The YgiT-type zinc finger domain from Bacillota poses a mixed chemical problem. Its strands display branched hydrophobic side chains alongside hydroxyls, charges and backbone groups. A partner has to cover the greasy surface without leaving polar groups cut off from both water and hydrogen-bonding partners. Here that partner is a helical minibinder of 86 residues. Nothing was measured experimentally: all structures and binding effects are computational predictions.

Target sequence: MIKNSFTTHVVNYSNSVIIIKNVPCEECEQCGEIFYTDEVAEQLEKLVEAAKSLLQDISVIDYSKVA

Starting binder: SSELEELIDAIQDVVEQIGDPELEELFRALASADLSDPEELKRIASAIRKVAERKLAEVSSSRQRQLYRNLLTIIKAFARLLDRQQ

Backbone model:
């Protein structure tokens, strides 16, 4: 049993922390595990790679504002 | 607005997903704190970090462990930001 939800995706990379808020996900109602669709996973990958290139200690990105 | 406010919002989201009463109490203190008082913010952030580290050792759910690791990453970034803005 899966429901649509939102989560905060956090990547700790070298000297940087990348925080992506409001990421759409699917959540198992039984165990709470979350899953990303292929489309969302691809977008997350792009956002994470772009944030890594900015050479900033902290990046906070709102997923809902980049669509 | 400020990176501090964005990090506090991210901390709130993760604490709410964890659902631990002790962390929720500490977050309420953080949310009520004077954003211009970095020493108060650091003290509360340190308390959150210590509780999260202790409880991470106790949880067995992979989802809960990931939530605690996310919280620890964000709270450490919050502490670093406070140091830079002084």

The starting binder meets the target with helices 1 and 4. Each candidate makes one or more swaps in the parent, meaning the best design so far.

## Candidate 1: positions 74 and 77

With alanine in place of Ile74 and glycine in place of Ala77, this binder is predicted to grip the target worse. In the parent, Ile74 rests against target Val10 and Ile19, and Ala77 against target Val17 and Ile58. The candidate cannot be placed reliably on the target, so its contacts are unknown. Both swaps remove hydrophobic surface from helix 4, and glycine tends to loosen helices, but neither can be singled out. The parent stays.

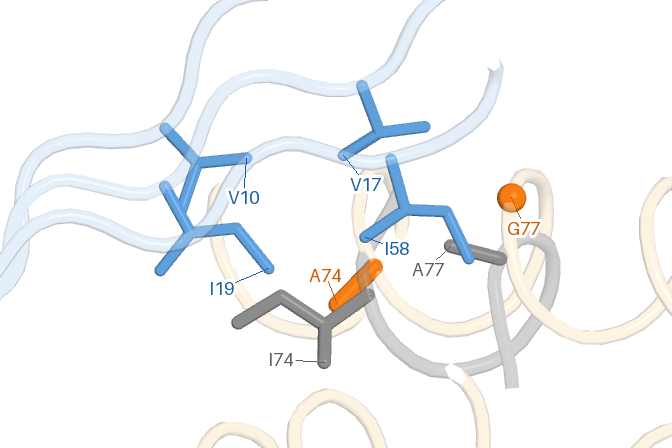
Alanine in place of Ile74 and glycine in place of Ala77, with old side chains gray, new ones orange, and target Val10, Val17, Ile19 and Ile58 blue. The close-ups each come from a single predicted structure, whose polar contacts are dashed; the text counts only contacts that most of the models share.

## Candidate 2: positions 15 and 70

In the variant with isoleucine in place of Val15 and aspartate in place of Asn70, predicted recognition of the target is greatly improved over the parent. Position 15, on helix 1, makes no lasting target contact either way, and position 70, on helix 4, lies against target Val10 before and after. Elsewhere, binder Asp13 gains a hydrogen bond to target Thr8. These contacts do not readily explain so large a gain or show which swap causes it. Both are carried forward.

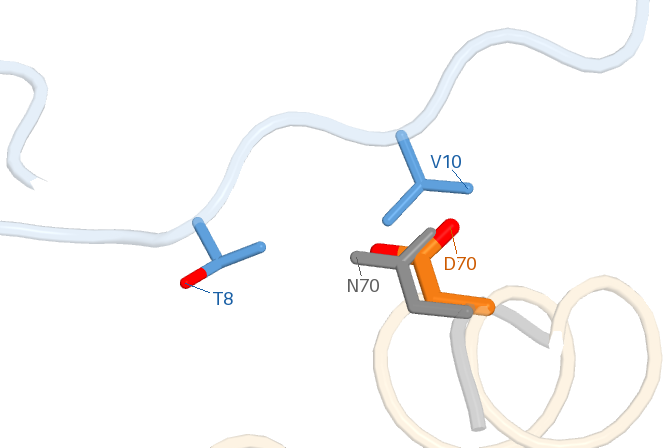
Aspartate in place of Asn70, with target Thr8 and Val10.

## Candidate 3: positions 17 and 77

This mutant has asparagine in place of Gln17 and arginine in place of Ala77; its computed binding is sharply diminished. On helix 1, Gln17 grazes target Thr7 and Thr8, and asparagine grazes these and Phe6. Arg77 keeps alanine's contact with target Val17, adds Ile58 and hydrogen bonds to the backbone of target Asp57. More contacts need not help: a bulky charge may sit poorly among hydrophobic residues, although the two swaps are not separated here. Neither is kept.

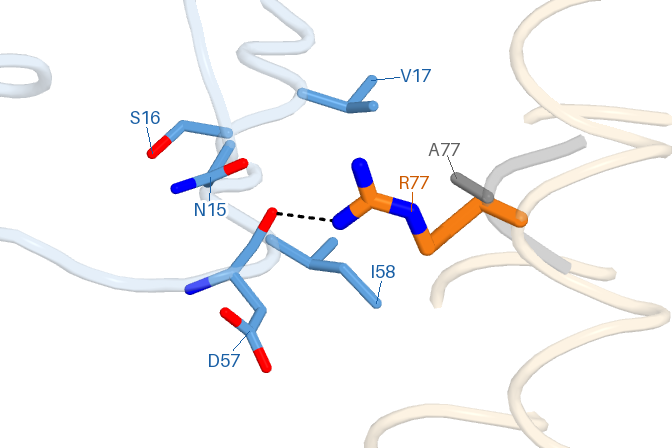
Arginine in place of Ala77, with target Val17, Asp57 and Ile58.

## Candidate 4: position 17

Introduced into the binder, glutamate in place of Gln17 improves the predicted affinity. Where glutamine only brushes target Thr7 and Thr8, glutamate settles against Thr7 and hydrogen bonds to it and to the Thr8 backbone. A carboxylate is a strong acceptor with about the same reach as the amide, which plausibly explains the gain. Hydrogen bonds from binder Asp13 to target Thr8 and from binder Ser62 to target Glu33 disappear, yet this candidate becomes the parent.

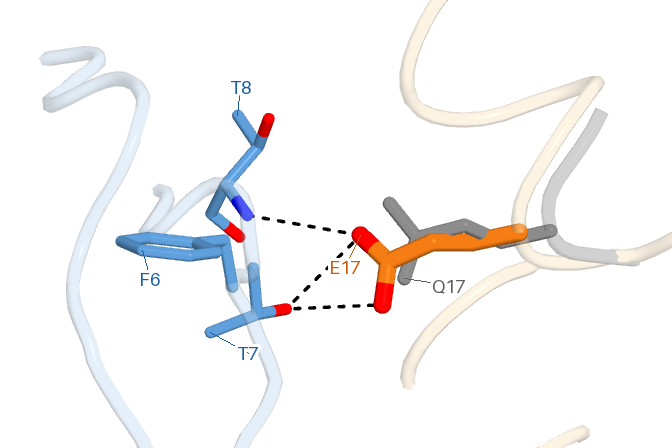
Glutamate in place of Gln17, with target Phe6, Thr7 and Thr8.

## Candidate 5: position 7

With valine in place of Leu7, the modelled binder appears to match the parent. Either side chain reaches from helix 1 to target Ile58, suggesting that a smaller hydrophobic residue suffices. Binder Ser62 regains its hydrogen bond to target Glu33 without evident benefit. Leucine stays.

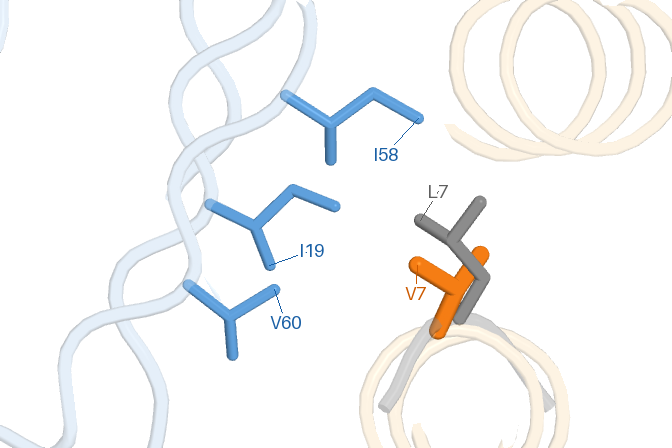
Valine in place of Leu7, with target Ile19, Ile58 and Val60.

## Candidate 6: positions 7 and 17

With alanine in place of Leu7 and serine in place of Glu17, this binder is expected to hold the target less well. Ala7 still meets target Ile58, but Ser17 loses glutamate's hold on target Thr7 and Thr8. The salt bridge from binder Asp9 to target Lys21 also goes, as does the contact of binder Val14 with target Thr8, while binder Arg80 gains a hydrogen bond to the backbone of target Asn15. Serine is probably too short, though alanine may share the blame. Both swaps are dropped.

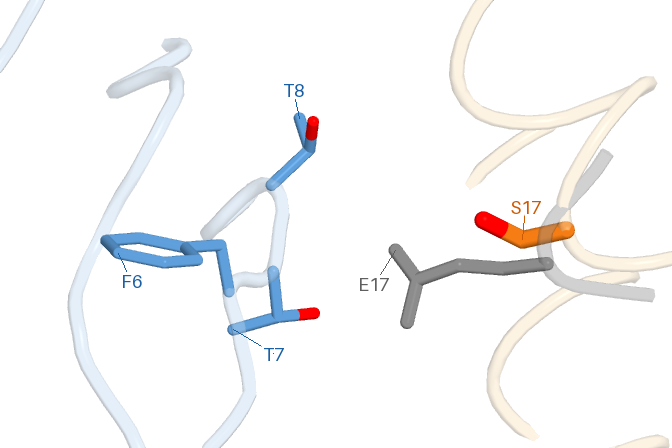
Serine in place of Glu17, with target Phe6, Thr7 and Thr8.

## Candidate 7: position 3

In the variant with aspartate in place of Glu3, computed recognition is about equal to the parent's. Glutamate, near the start of helix 1, only skims target Ile58, and the shorter aspartate makes no persistent contact. Neither acid suits a hydrocarbon neighbour, so there is probably little to lose. The parent is unchanged.

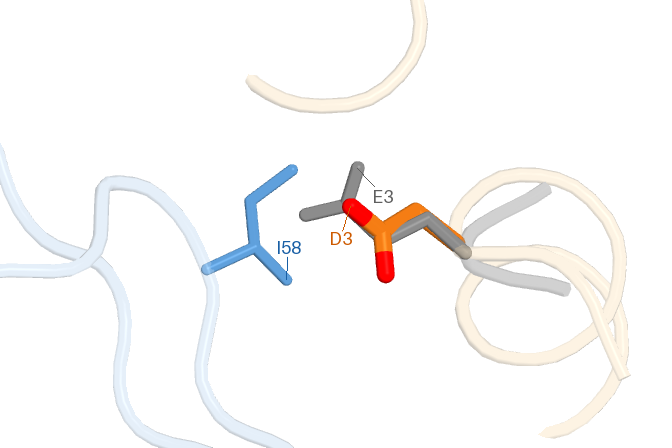
Aspartate in place of Glu3, with target Ile58.

## Candidate 8: position 81

This mutant carries serine in place of Leu81; predicted binding is preserved. Leu81, on helix 4, lies against target Ile58 in the starting design but hardly reaches it in the current parent, and serine is equally marginal. Binder Glu3 meanwhile comes to rest on Ile58. The leucine seems dispensable, but the swap brings no gain and is not kept.

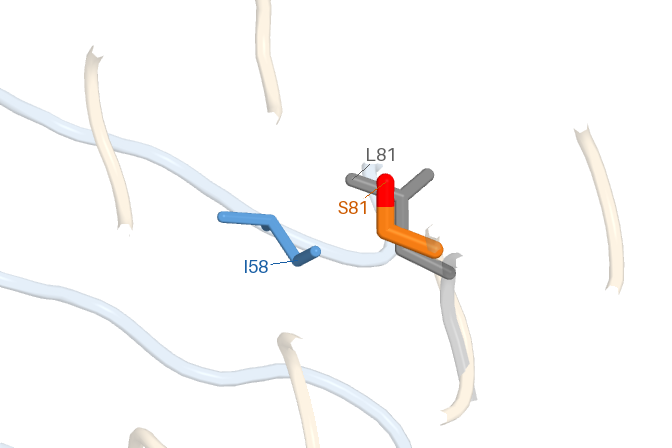
Serine in place of Leu81, with target Ile58.

## Candidate 9: position 17

Introduced into the binder, arginine in place of Glu17 compromises the modelled affinity. Arginine still leans on target Thr7, but trades glutamate's hydrogen bonds for one to the backbone of target Phe6. Target Thr8 regains its bond with binder Asp13 and loses its contact with binder Val14. Arginine's side chain donates hydrogen bonds where glutamate's accepts them, which suggests that reach alone is not enough here. Glu17 stays.

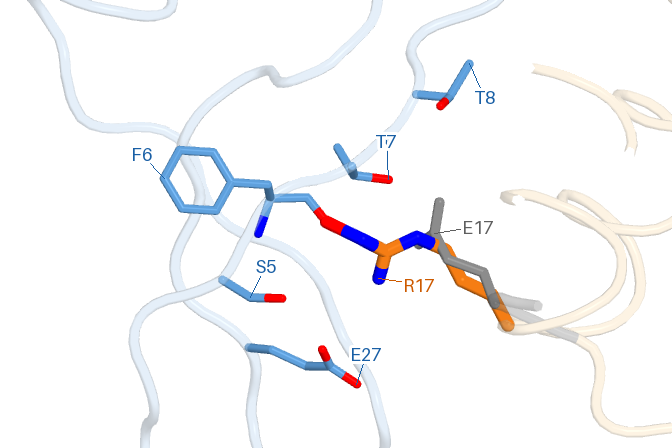
Arginine in place of Glu17, with target Phe6, Thr7 and Thr8.

## Candidate 10: position 3

With methionine in place of Glu3, the binder is predicted to outbind the parent. A glancing contact with target Ile58 becomes real packing. Methionine is flexible and nonpolar, so it can probably mould to the isoleucine in a way that neither glutamate nor aspartate favors. This candidate becomes the parent.

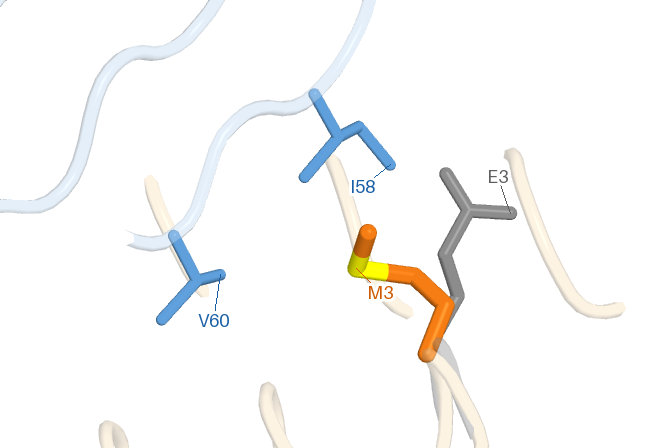
Methionine in place of Glu3, with target Ile58 and Val60.

## Candidate 11: position 81

With histidine in place of Leu81, this binder's computed grip is about the same. Both residues only brush target Ile58. Together with the serine result, this suggests a tolerant position at the rim of the interface. Leucine is retained.

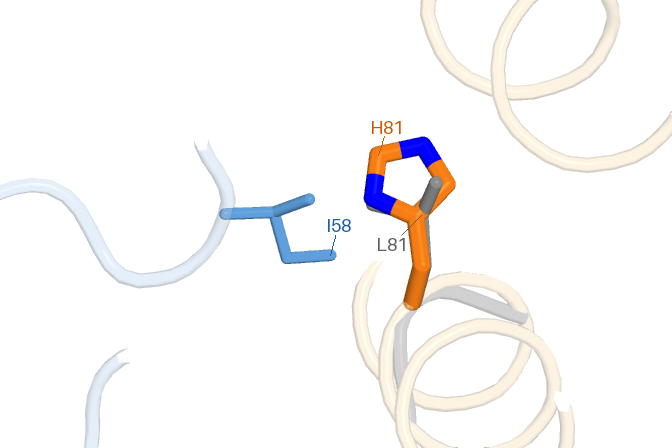
Histidine in place of Leu81, with target Ile58.

## Candidate 12: position 46

In the variant with arginine in place of Ser46, predicted recognition is on a par with the parent's. Neither residue engages the target from this spot on helix 3, which probably explains the indifference. Binder Asp9 loses its salt bridge to target Lys21, and binder Ala77 its contact with target Val17, at no apparent cost. The swap is set aside.

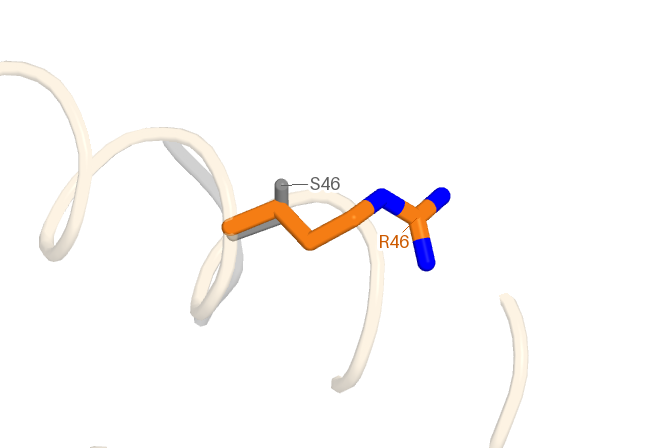
Arginine in place of Ser46, with no target residue near enough to draw.

## Candidate 13: position 12

This mutant has serine in place of Gln12; modelled binding is maintained. Although it lies on helix 1, position 12 has no regular contact with the target in either form, so shortening it likely matters little. Binder Ala77 again slips off target Val17. The parent stays.

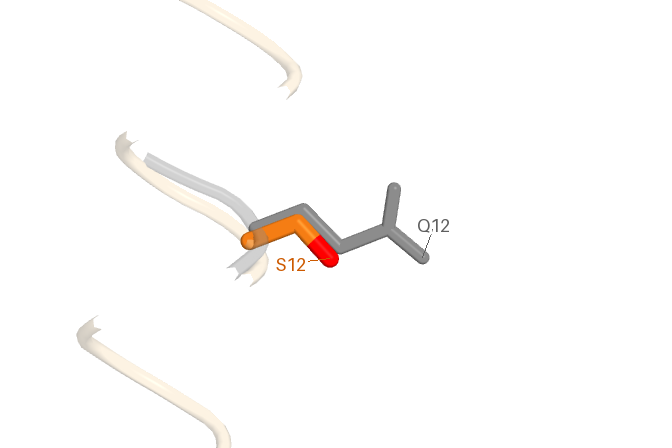
Serine in place of Gln12, with no target residue near enough to draw.

## Candidate 14: position 9

Introduced into the binder, serine in place of Asp9 conserves the expected affinity. The salt bridge from helix 1 to target Lys21 becomes a hydrogen bond, while binder Ala10 and Ala77 lose contact with target Ile19 and Val17, respectively. A neutral polar partner seems adequate for this lysine, perhaps because water already weakens the charge pairing. Aspartate remains.

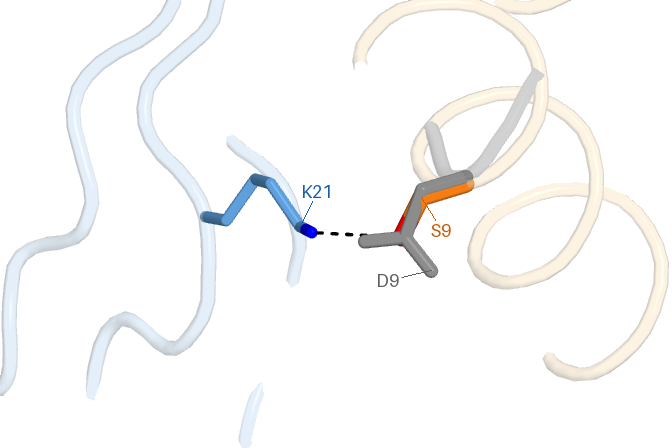
Serine in place of Asp9, with target Lys21.

## Candidate 15: position 63

With tyrosine in place of Arg63, the binder is predicted to fall far short of the parent. From helix 4, arginine lies along target Gly32 and Ile34 and hydrogen bonds to target Thr7. Tyrosine covers target Gly32, Glu33 and Ile34 but lacks that bond. Helix 1 suffers too: Asp9 loses its salt bridge to target Lys21, and Val14 and Glu17 stop packing against target Thr8 and Thr7, respectively. The rigid ring may shift how the whole binder sits. Arginine stays.

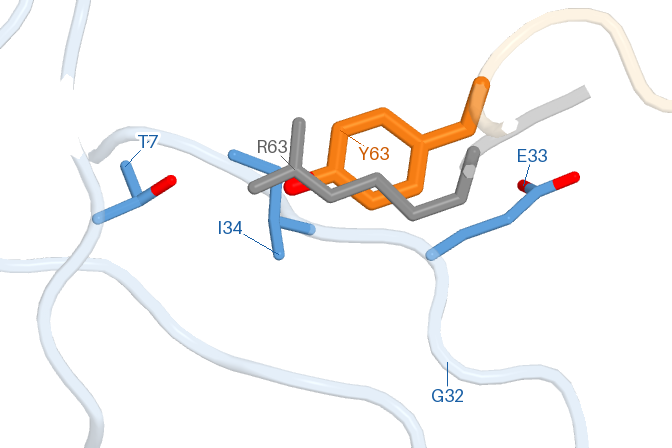
Tyrosine in place of Arg63, with target Thr7, Gly32, Glu33 and Ile34.

## Candidate 16: position 84

With glutamine in place of Arg84, this binder is computed to grip about as well as the parent. The salt bridge from helix 4 to Asp57, in a target loop, fades to a passing touch. That charge pair probably earns little more than it costs in shed water. The swap is not adopted.

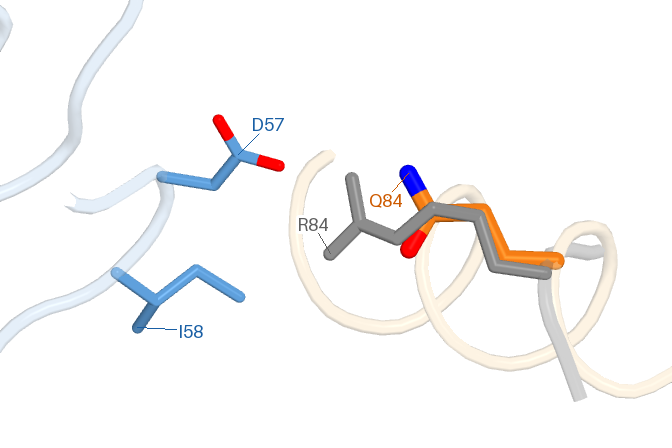
Glutamine in place of Arg84, with target Asp57 and Ile58.

## What the target wants

The best design overall is candidate 10, with a confidently modelled interface and far better predicted binding than the start. It carries methionine in place of Glu3, isoleucine in place of Val15, glutamate in place of Gln17 and aspartate in place of Asn70.

Final binder: SSMLEELIDAIQDVIEEIGDPELEELFRALASADLSDPEELKRIASAIRKVAERKLAEVSSSRQRQLYRDLLTIIKAFARLLDRQQ

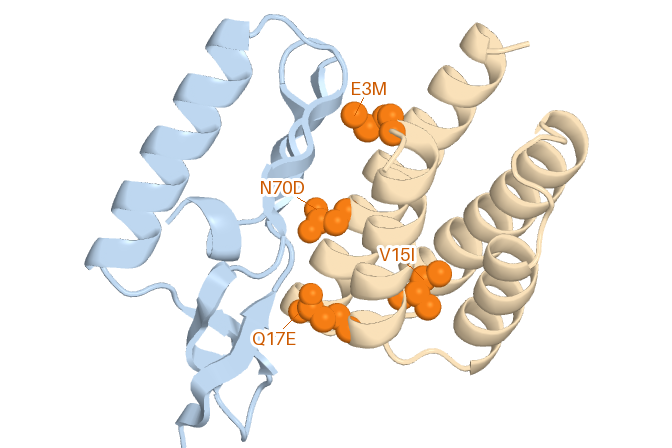
The whole final complex, with the target pale blue, the binder pale orange and side chains that differ from the start as orange spheres.

The predictions favor largely nonpolar cover for the target's hydrophobic strand residues. Binder Met3 and Leu7 meet target Ile58, with valine also acceptable at 7, while binder Ala10, Thr73, Ile74 and Ala77 together cover target Val10, Val17 and Ile19. Around target Thr7 and Thr8, they favor a long acceptor, glutamate, at binder position 17 and a flexible donor, arginine, at 63. Binder Ile15 and Asp70 are favored as a pair, for unclear reasons. Binder positions 9, 12, 46, 81 and 84 tolerate the swaps tried, so neither salt bridge looks essential on its own.

In the binder, the predictions argue against arginine at 17 and especially tyrosine at 63. Less certainly, since these swaps come in pairs, they also discourage shortening residue 17, placing a bulky charge at 77, and trimming 74 and 77 together.